Nanobody edits at the surface of a mycobacterial zinc uptake regulation protein

The starting design is a 117-residue nanobody that sits across helices and neighboring strands of its target, the zinc uptake regulation protein of Mycobacteriaceae. All structures here are computed, and every effect comes from comparing modelled interfaces rather than from measurement. Residues are numbered sequentially along each chain, not by an antibody scheme.

Target: MPAPAVGQRRRSTVRRQAVLDALRTSDNFRSARQLYVEMCQQQDAIRVALTTIYRILHALADERIAEAQRAEDGEILYRLRVGTEHQHYLLCRRCGRAVAFTPTELEERTSELTARYHYADVAHHIDIYGTCPRCLSD

Starting design: QVQLQESGGGLVQAGGSLRLSCAASGSIFSIYDMGWYRQAPGKQRELVAVIDRGLTVEADSVKGRFTISRDNAKNTVYLQMDSLRPEDTAVYYCNAFGPFSSSRNYWGQGTQVTVSS

Structure prediction before any mutation:
């Protein structure tokens, strides 16, 4: 016997889905304000206040559905998480395009240092910035 | 690590004002989004205001009455609350959100604001 049709979504779920849909439109890292502007430009989209976009983005990042990265100027940028592995990015400072990489040798050296000196709760941040070929050819 | 300590809550009559303060520890204060959430009894926690570097956003329900600001020299974020109403009664929480995968969200313990009619 087939399953019944999916029930109707609530308004809070609709706003979360709208932010997810906006994140799906590009693999580029974008700020909450950039997403807000882009969402306001969509026809017939539900209005989502900028504070609601911040709340949703912070929740999505905390749930590891979205990734957060710092732009060169310190602004927090977001995109949908790809895969489950720890990833680092070469980020285009102009457009937010990013190339994922895993710096295996650096991470191995970091692990050796933290074990040697008995540090707990260790974290590292690797931010690499450049200008992508697309932005260079403009 | 970031530690957050709120102060400035209390009892106030409708139409009155309060200023909440949140002192943040550490030199990384400037790279976090700083915000204020509130939670009234029986309700979900809601984002009231956020400051993203130097840009401020307040929720529509408090726009024109509440103002978020910060003092980088003191590593402190403020919420100035004017024209208070009984529906503003809640526990107010300071929040810091950062881009670090291992230490992303920090919360204060909260400060009670009670607005009597």
């Amino acid at each position: 016997m087939p399953a019944p049709a999916v029930g109707q979504r609530r308004r809070s779920t609709v706003r979360r889905q709208a932010v997810l849909d906006a994140l799906r439109t590009s693999d580029n890292f974008r700020s909450a304000r950039q997403l807000y502007v882009e969402m306001c430009q969509q026809q017939d989209a539900i209005r989502v206040a900028l504070t609601t976009i911040y709340r949703i983005l912070h929740a999505l990042a905390d749930e590891r559905i979205a990734e957060a990265q710092r732009a060169e100027d310190g602004e927090i940028l977001y995109r949908l998480r790809v895969g489950t592995e720890h990833q680092h990015y070469l980020l285009c400072r102009r457009c937010g395009r990013a190339v994922a990489f895993t710096p295996t040798e650096l991470e191995e050296r970091t692990s050796e240092l933290t074990a040697r000196y008995h540090y707990a709760d260790v974290a590292h941040h690797i931010d690499i910035y450049g200008t992508c070929p697309r932005c260079l050819s403009d | 690590q970031v530690q957050l300590q709120e102060s400035g809550g209390g009892l106030v009559q409708a139409g009155g004002s309060l200023r909440l303060s949140c002192a943040a520890s550490g030199s990384i204060f400037s790279i976090y989004d700083m915000g204020w959430y509130r939670q009234a009894p029986g309700k979900q926690r809601e984002l009231v205001a956020v400051i993203d570097r130097g840009l401020t956003v307040e929720a529509d329900s408090v726009k024109g009455r509440f103002t978020i600001s910060r003092d980088n020299a003191k590593n402190t974020v403020y919420l100035q609350m004017d024209s208070l109403r009984p529906e503003d009664t809640a526990v107010y929480y300071c929040n810091a959100f950062g881009p670090f995968s291992s230490s992303r969200n920090y919360w204060g313990q909260g400060t009670q604001v009670t607005v009597s009619s």

The binder's Asp33, in CDR1, hydrogen bonds to target His58. Framework Leu47 and CDR2 residues Val50, Asp52 and Val57 cover the helical stretch from target Leu50 to Arg55. In CDR3, Phe97 lies against target His58, Ala61, Ala68, Ile76 and Tyr78, while Phe100 reaches target His125. Each trial edits the binder and is compared with the parent, the best design up to that point.

The first trial, Asp33Phe/Phe97His, is predicted to be severely damaging. The model cannot place the variant with confidence. Both original side chains touch target His58 and Ile76, so the edits disturb one patch from two sides, and their effects cannot be separated here.

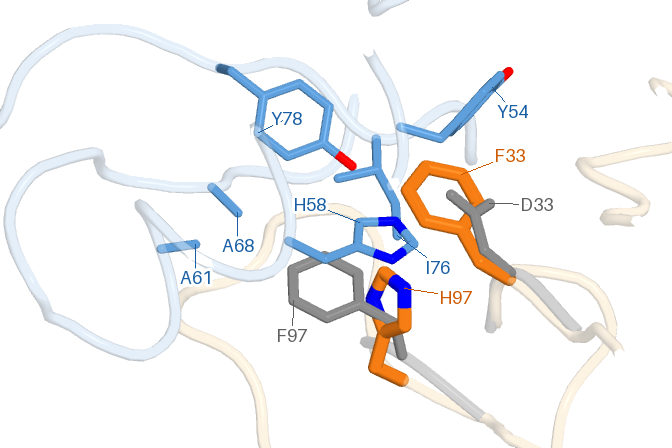
Asp33Phe/Phe97His near target His58, Ile76 and Tyr78, with old side chains gray, new ones orange and target residues blue. Here and below, any dashes link polar atoms that lie close in one sampled model; a bond that most other predictions lack is treated as absent in the text.

With Asp52Thr/Ser102Asp, computed binding goes up. In CDR2, Asp52 hydrogen bonds to target Tyr54 but sits near the like charge of target Glu75. Neutral threonine still packs on Tyr54 and hydrogen bonds to Glu75 instead. In CDR3, Ser102 only grazes target Ala123, and Asp102 finds no lasting partner. Elsewhere, binder Tyr37 meets target Arg55 and binder Asn105 bonds to the backbone of target His58, while binder Arg53 stops packing on target Asp73 and binder Ser101 loses its bond to target Arg64. Relief of repulsion is a plausible cause, though neither edit is tested alone. Both are carried forward.

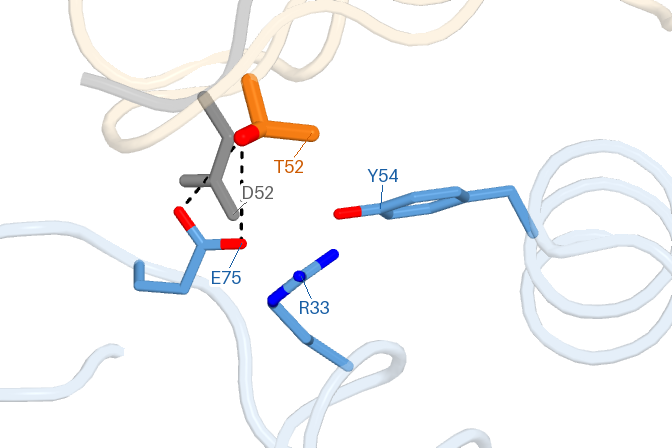
Asp52Thr beside target Arg33, Tyr54 and Glu75.

Asp33Gly is computed to be highly unfavorable. Glycine has no side chain to hydrogen bond with or pack against target His58, and no reliable pose emerges.

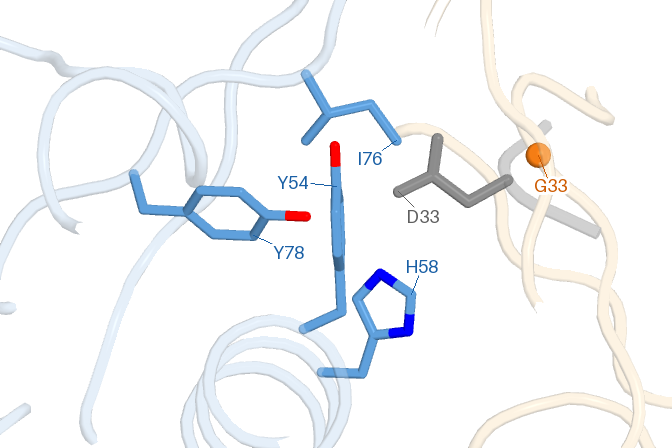
Asp33Gly with target Tyr54, His58, Ile76 and Tyr78.

Asp33Phe, now on its own, sends computed binding sharply down. The ring offers packing surface but cannot replace the hydrogen bond to target His58, and the pose is again uncertain. This edit is thus enough to unsettle the complex without any change at binder position 97.

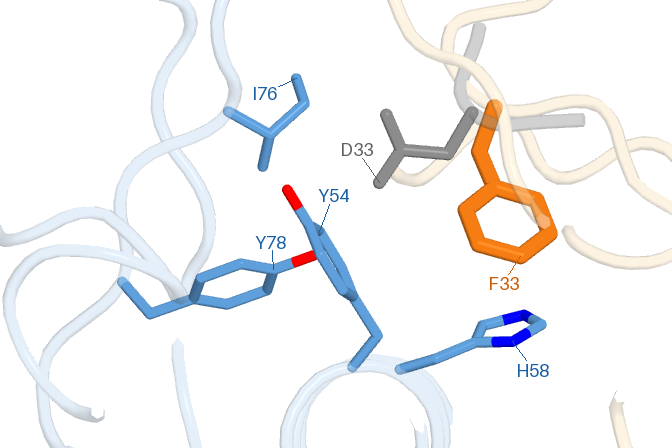
Asp33Phe near target Tyr54, His58, Ile76 and Tyr78.

Asp33Asn is also predicted to be very damaging, leaving no trustworthy placement. Asparagine has nearly the shape of aspartate and can still hydrogen bond, which suggests that target His58 favors the charged carboxylate itself.

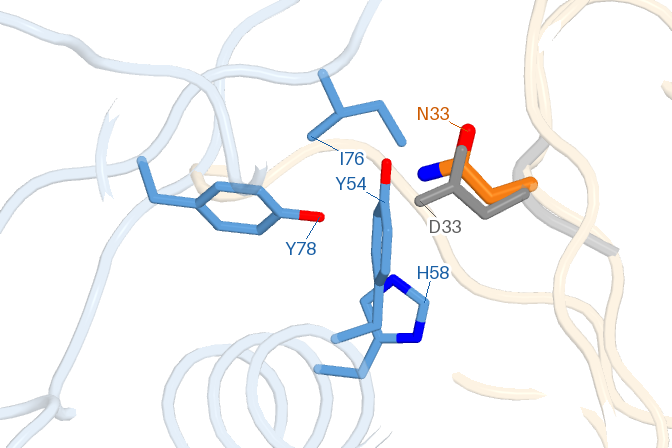
Asp33Asn alongside target Tyr54, His58, Ile76 and Tyr78.

For Thr52His, computed binding falls steeply, and the model settles on no dependable arrangement. The parent's threonine fits against target Tyr54 while bonding to Glu75. An imidazole may be too bulky to do both.

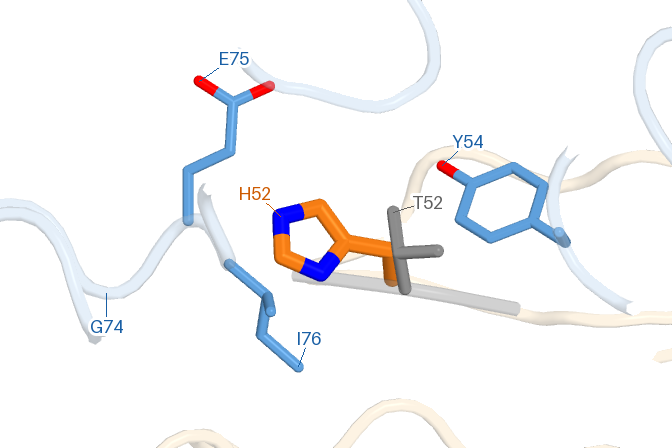
Thr52His with target Tyr54, Gly74, Glu75 and Ile76.

Asp33Tyr is computed to be strongly unfavorable. Despite its hydroxyl, tyrosine gives no credible pose in place of the aspartate that bonds to target His58. Tiny, similarly shaped and aromatic replacements all fare badly, and all lack the negative charge.

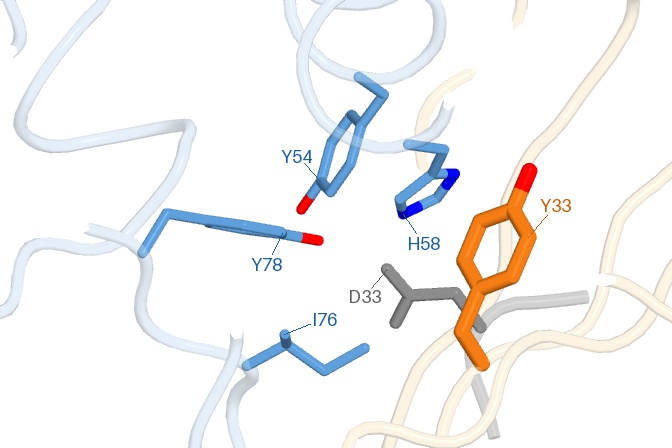
Asp33Tyr near target Tyr54, His58, Ile76 and Tyr78.

Phe100Tyr is predicted to be advantageous. In the parent, this CDR3 ring packs on target Arg70 and His125. Tyrosine keeps those contacts, adds packing and a hydrogen bond with target Asp127, and bonds backbone to backbone with target Ala68. The hydroxyl appears to suit the polar edge of this site, and the variant becomes the parent.

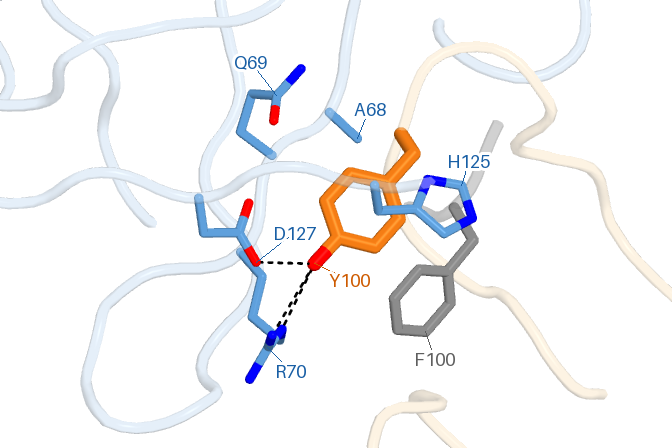
Phe100Tyr among target Ala68, Gln69, Arg70, His125 and Asp127.

Gly54Ile raises computed binding again. The CDR2 glycine offers a backbone hydrogen bond to target Glu75, which isoleucine exchanges for packing on Asp73 and Glu75. Binder Thr52 now also packs on Glu75, and binder Asn105 gains a hydrogen bond to target Asp62. Acidic side chains have carbon stems that a nonpolar group can cover, which may explain the gain. The edit is retained.

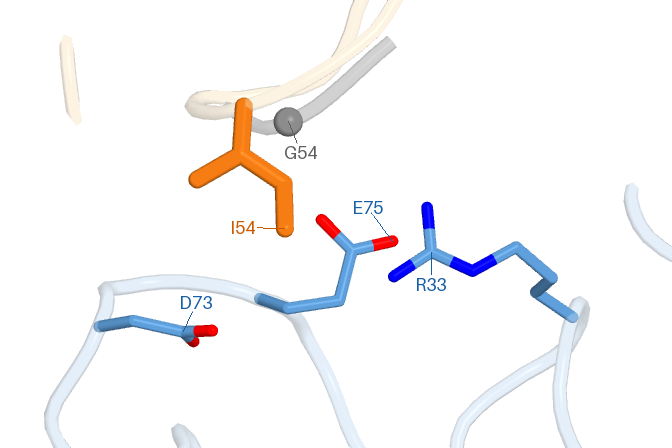
Gly54Ile next to target Arg33, Asp73 and Glu75.

Phe97Val is predicted to be heavily damaging. Of the target residues around the ring, valine reaches only His58, leaving Ala61, Ala68, Ile76 and Tyr78. Binder Ile31 and Leu55 also lose their packing on target Arg70 and Arg33, respectively. Although binder Arg53 no longer sits near the like charge of Arg70, that does not compensate. Hydrophobicity without the reach of the ring seems insufficient.

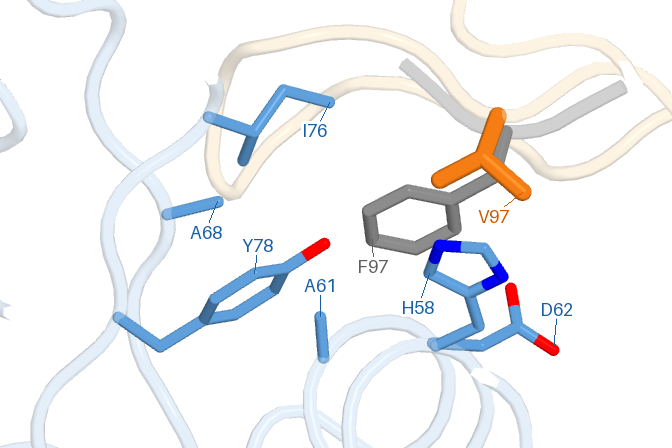
Phe97Val with target His58, Ala61, Ala68, Ile76 and Tyr78.

With Ser103Asn, computed binding goes down. This CDR3 serine only brushes the target, whereas asparagine packs on target Ala61 and forms a backbone hydrogen bond with Asp62. However, binder Tyr100 loses its backbone bond to target Ala68, binder Asn105 its bond to Asp62, and binder Ile31 its packing on target Arg70. The local gain apparently costs better contacts elsewhere.

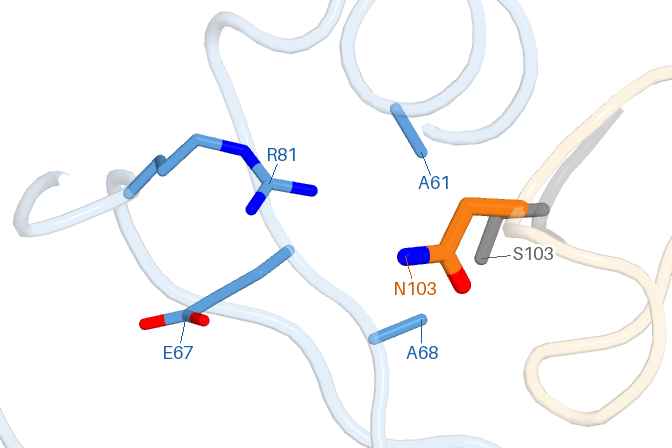
Ser103Asn near target Ala61, Glu67, Ala68 and Arg81.

Thr52Ser/Gly98Asp is computed to be very unfavorable. Serine keeps a hydroxyl but not threonine's hold on target Tyr54 and Glu75. In CDR3, Gly98 lightly touches target Ile76, and aspartate makes no stable contact. The binder shifts, separating its Leu55 from target Arg33 and its Pro99 from target Gln69, and breaking the backbone bond between its Tyr100 and target Ala68. Either edit could be responsible.

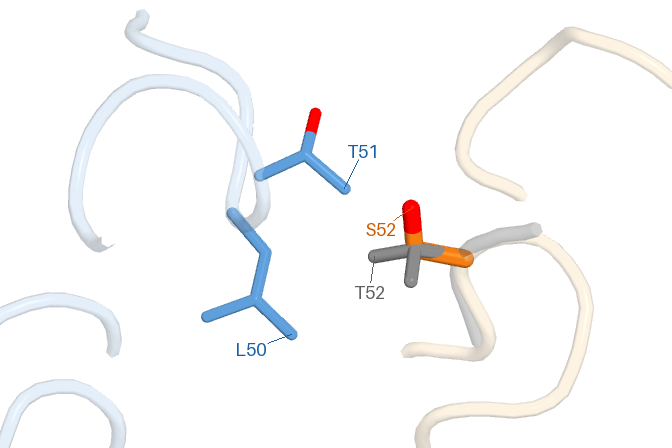
Thr52Ser near target Leu50 and Thr51, with the earlier binder laid onto the variant's pose.

Tyr100Arg lowers computed binding. Arginine forms a salt bridge with target Asp127 and keeps the contacts with His125 and Ala68. It gives up tyrosine's packing on target Gln69 and Arg70 and the hydrogen bond to Arg70, while binder Asn105 loses target Asp62. A ring with a polar tip seems to serve this mixed-charge site better than a flexible cation.

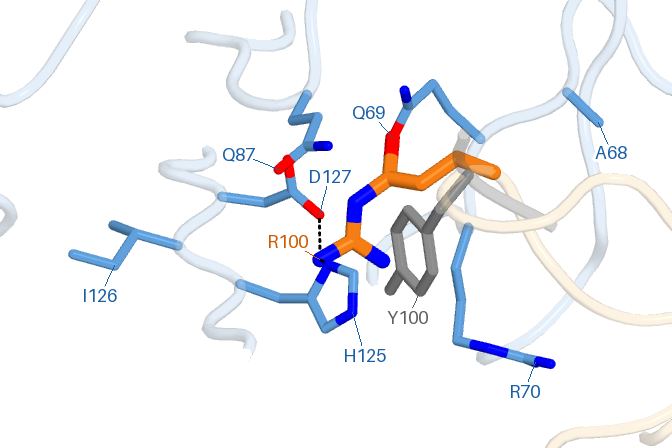
Tyr100Arg among target Ala68, Gln69, Arg70, His125 and Asp127.

Thr52Ala/Gly98Trp is predicted to be severely damaging, and the binder's position becomes uncertain. Alanine cannot hydrogen bond to target Glu75, while tryptophan adds great bulk where glycine just meets target Ile76. The two possible causes remain entangled.

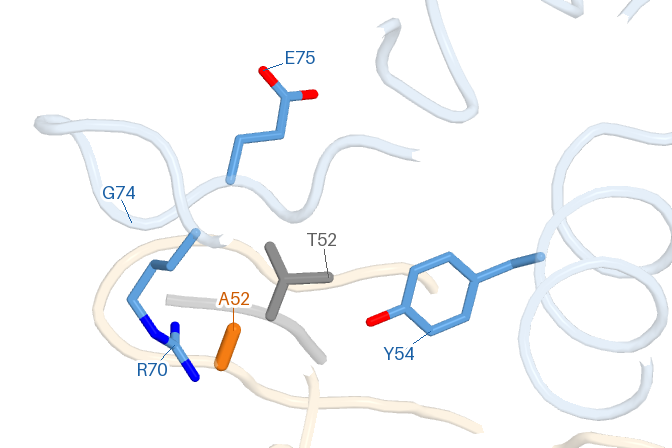
Thr52Ala with target Tyr54, Arg70, Gly74 and Glu75.

For Asn105Lys, computed binding drops sharply, with no reliable pose. The CDR3 asparagine hydrogen bonds to both target Asp62 and the backbone of target His58. Lysine might be expected to pair with Asp62, but it is probably too long to reproduce that arrangement.

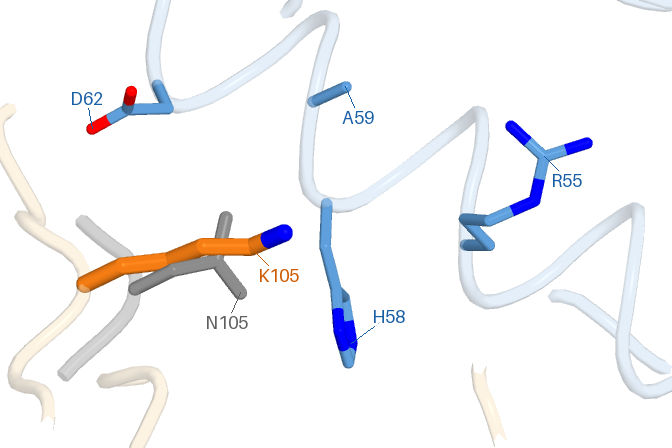
Asn105Lys near target Arg55, His58, Ala59 and Asp62.

The best design overall carries Asp52Thr/Gly54Ile/Phe100Tyr/Ser102Asp. Its computed binding is far above that of the starting design, and its interface is modelled with confidence.

Final design: QVQLQESGGGLVQAGGSLRLSCAASGSIFSIYDMGWYRQAPGKQRELVAVITRILTVEADSVKGRFTISRDNAKNTVYLQMDSLRPEDTAVYYCNAFGPYSDSRNYWGQGTQVTVSS

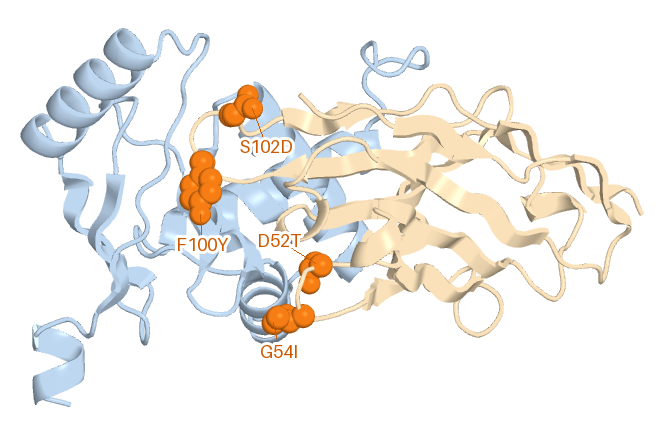
The whole final complex, with the target pale blue, the binder pale orange and side chains that differ from the start as orange spheres.

The predictions favor a binder that meets target His58 with aspartate at position 33 and covers the adjoining Ala61, Ala68, Ile76 and Tyr78 with phenylalanine at 97. Toward target Tyr54, Asp73 and Glu75, they favor compact, neutral threonine at 52 and nonpolar isoleucine at 54. Tyrosine at 100 combines packing with hydrogen bonds to target Arg70 and Asp127, and asparagine at 105 links target Asp62 with the His58 backbone. The predictions argue against removing the carboxylate at 33, shrinking the ring at 97, placing histidine at 52 or enlarging Ser103 to asparagine. They also disfavor long cations at 100 and 105, even with an acidic target residue nearby.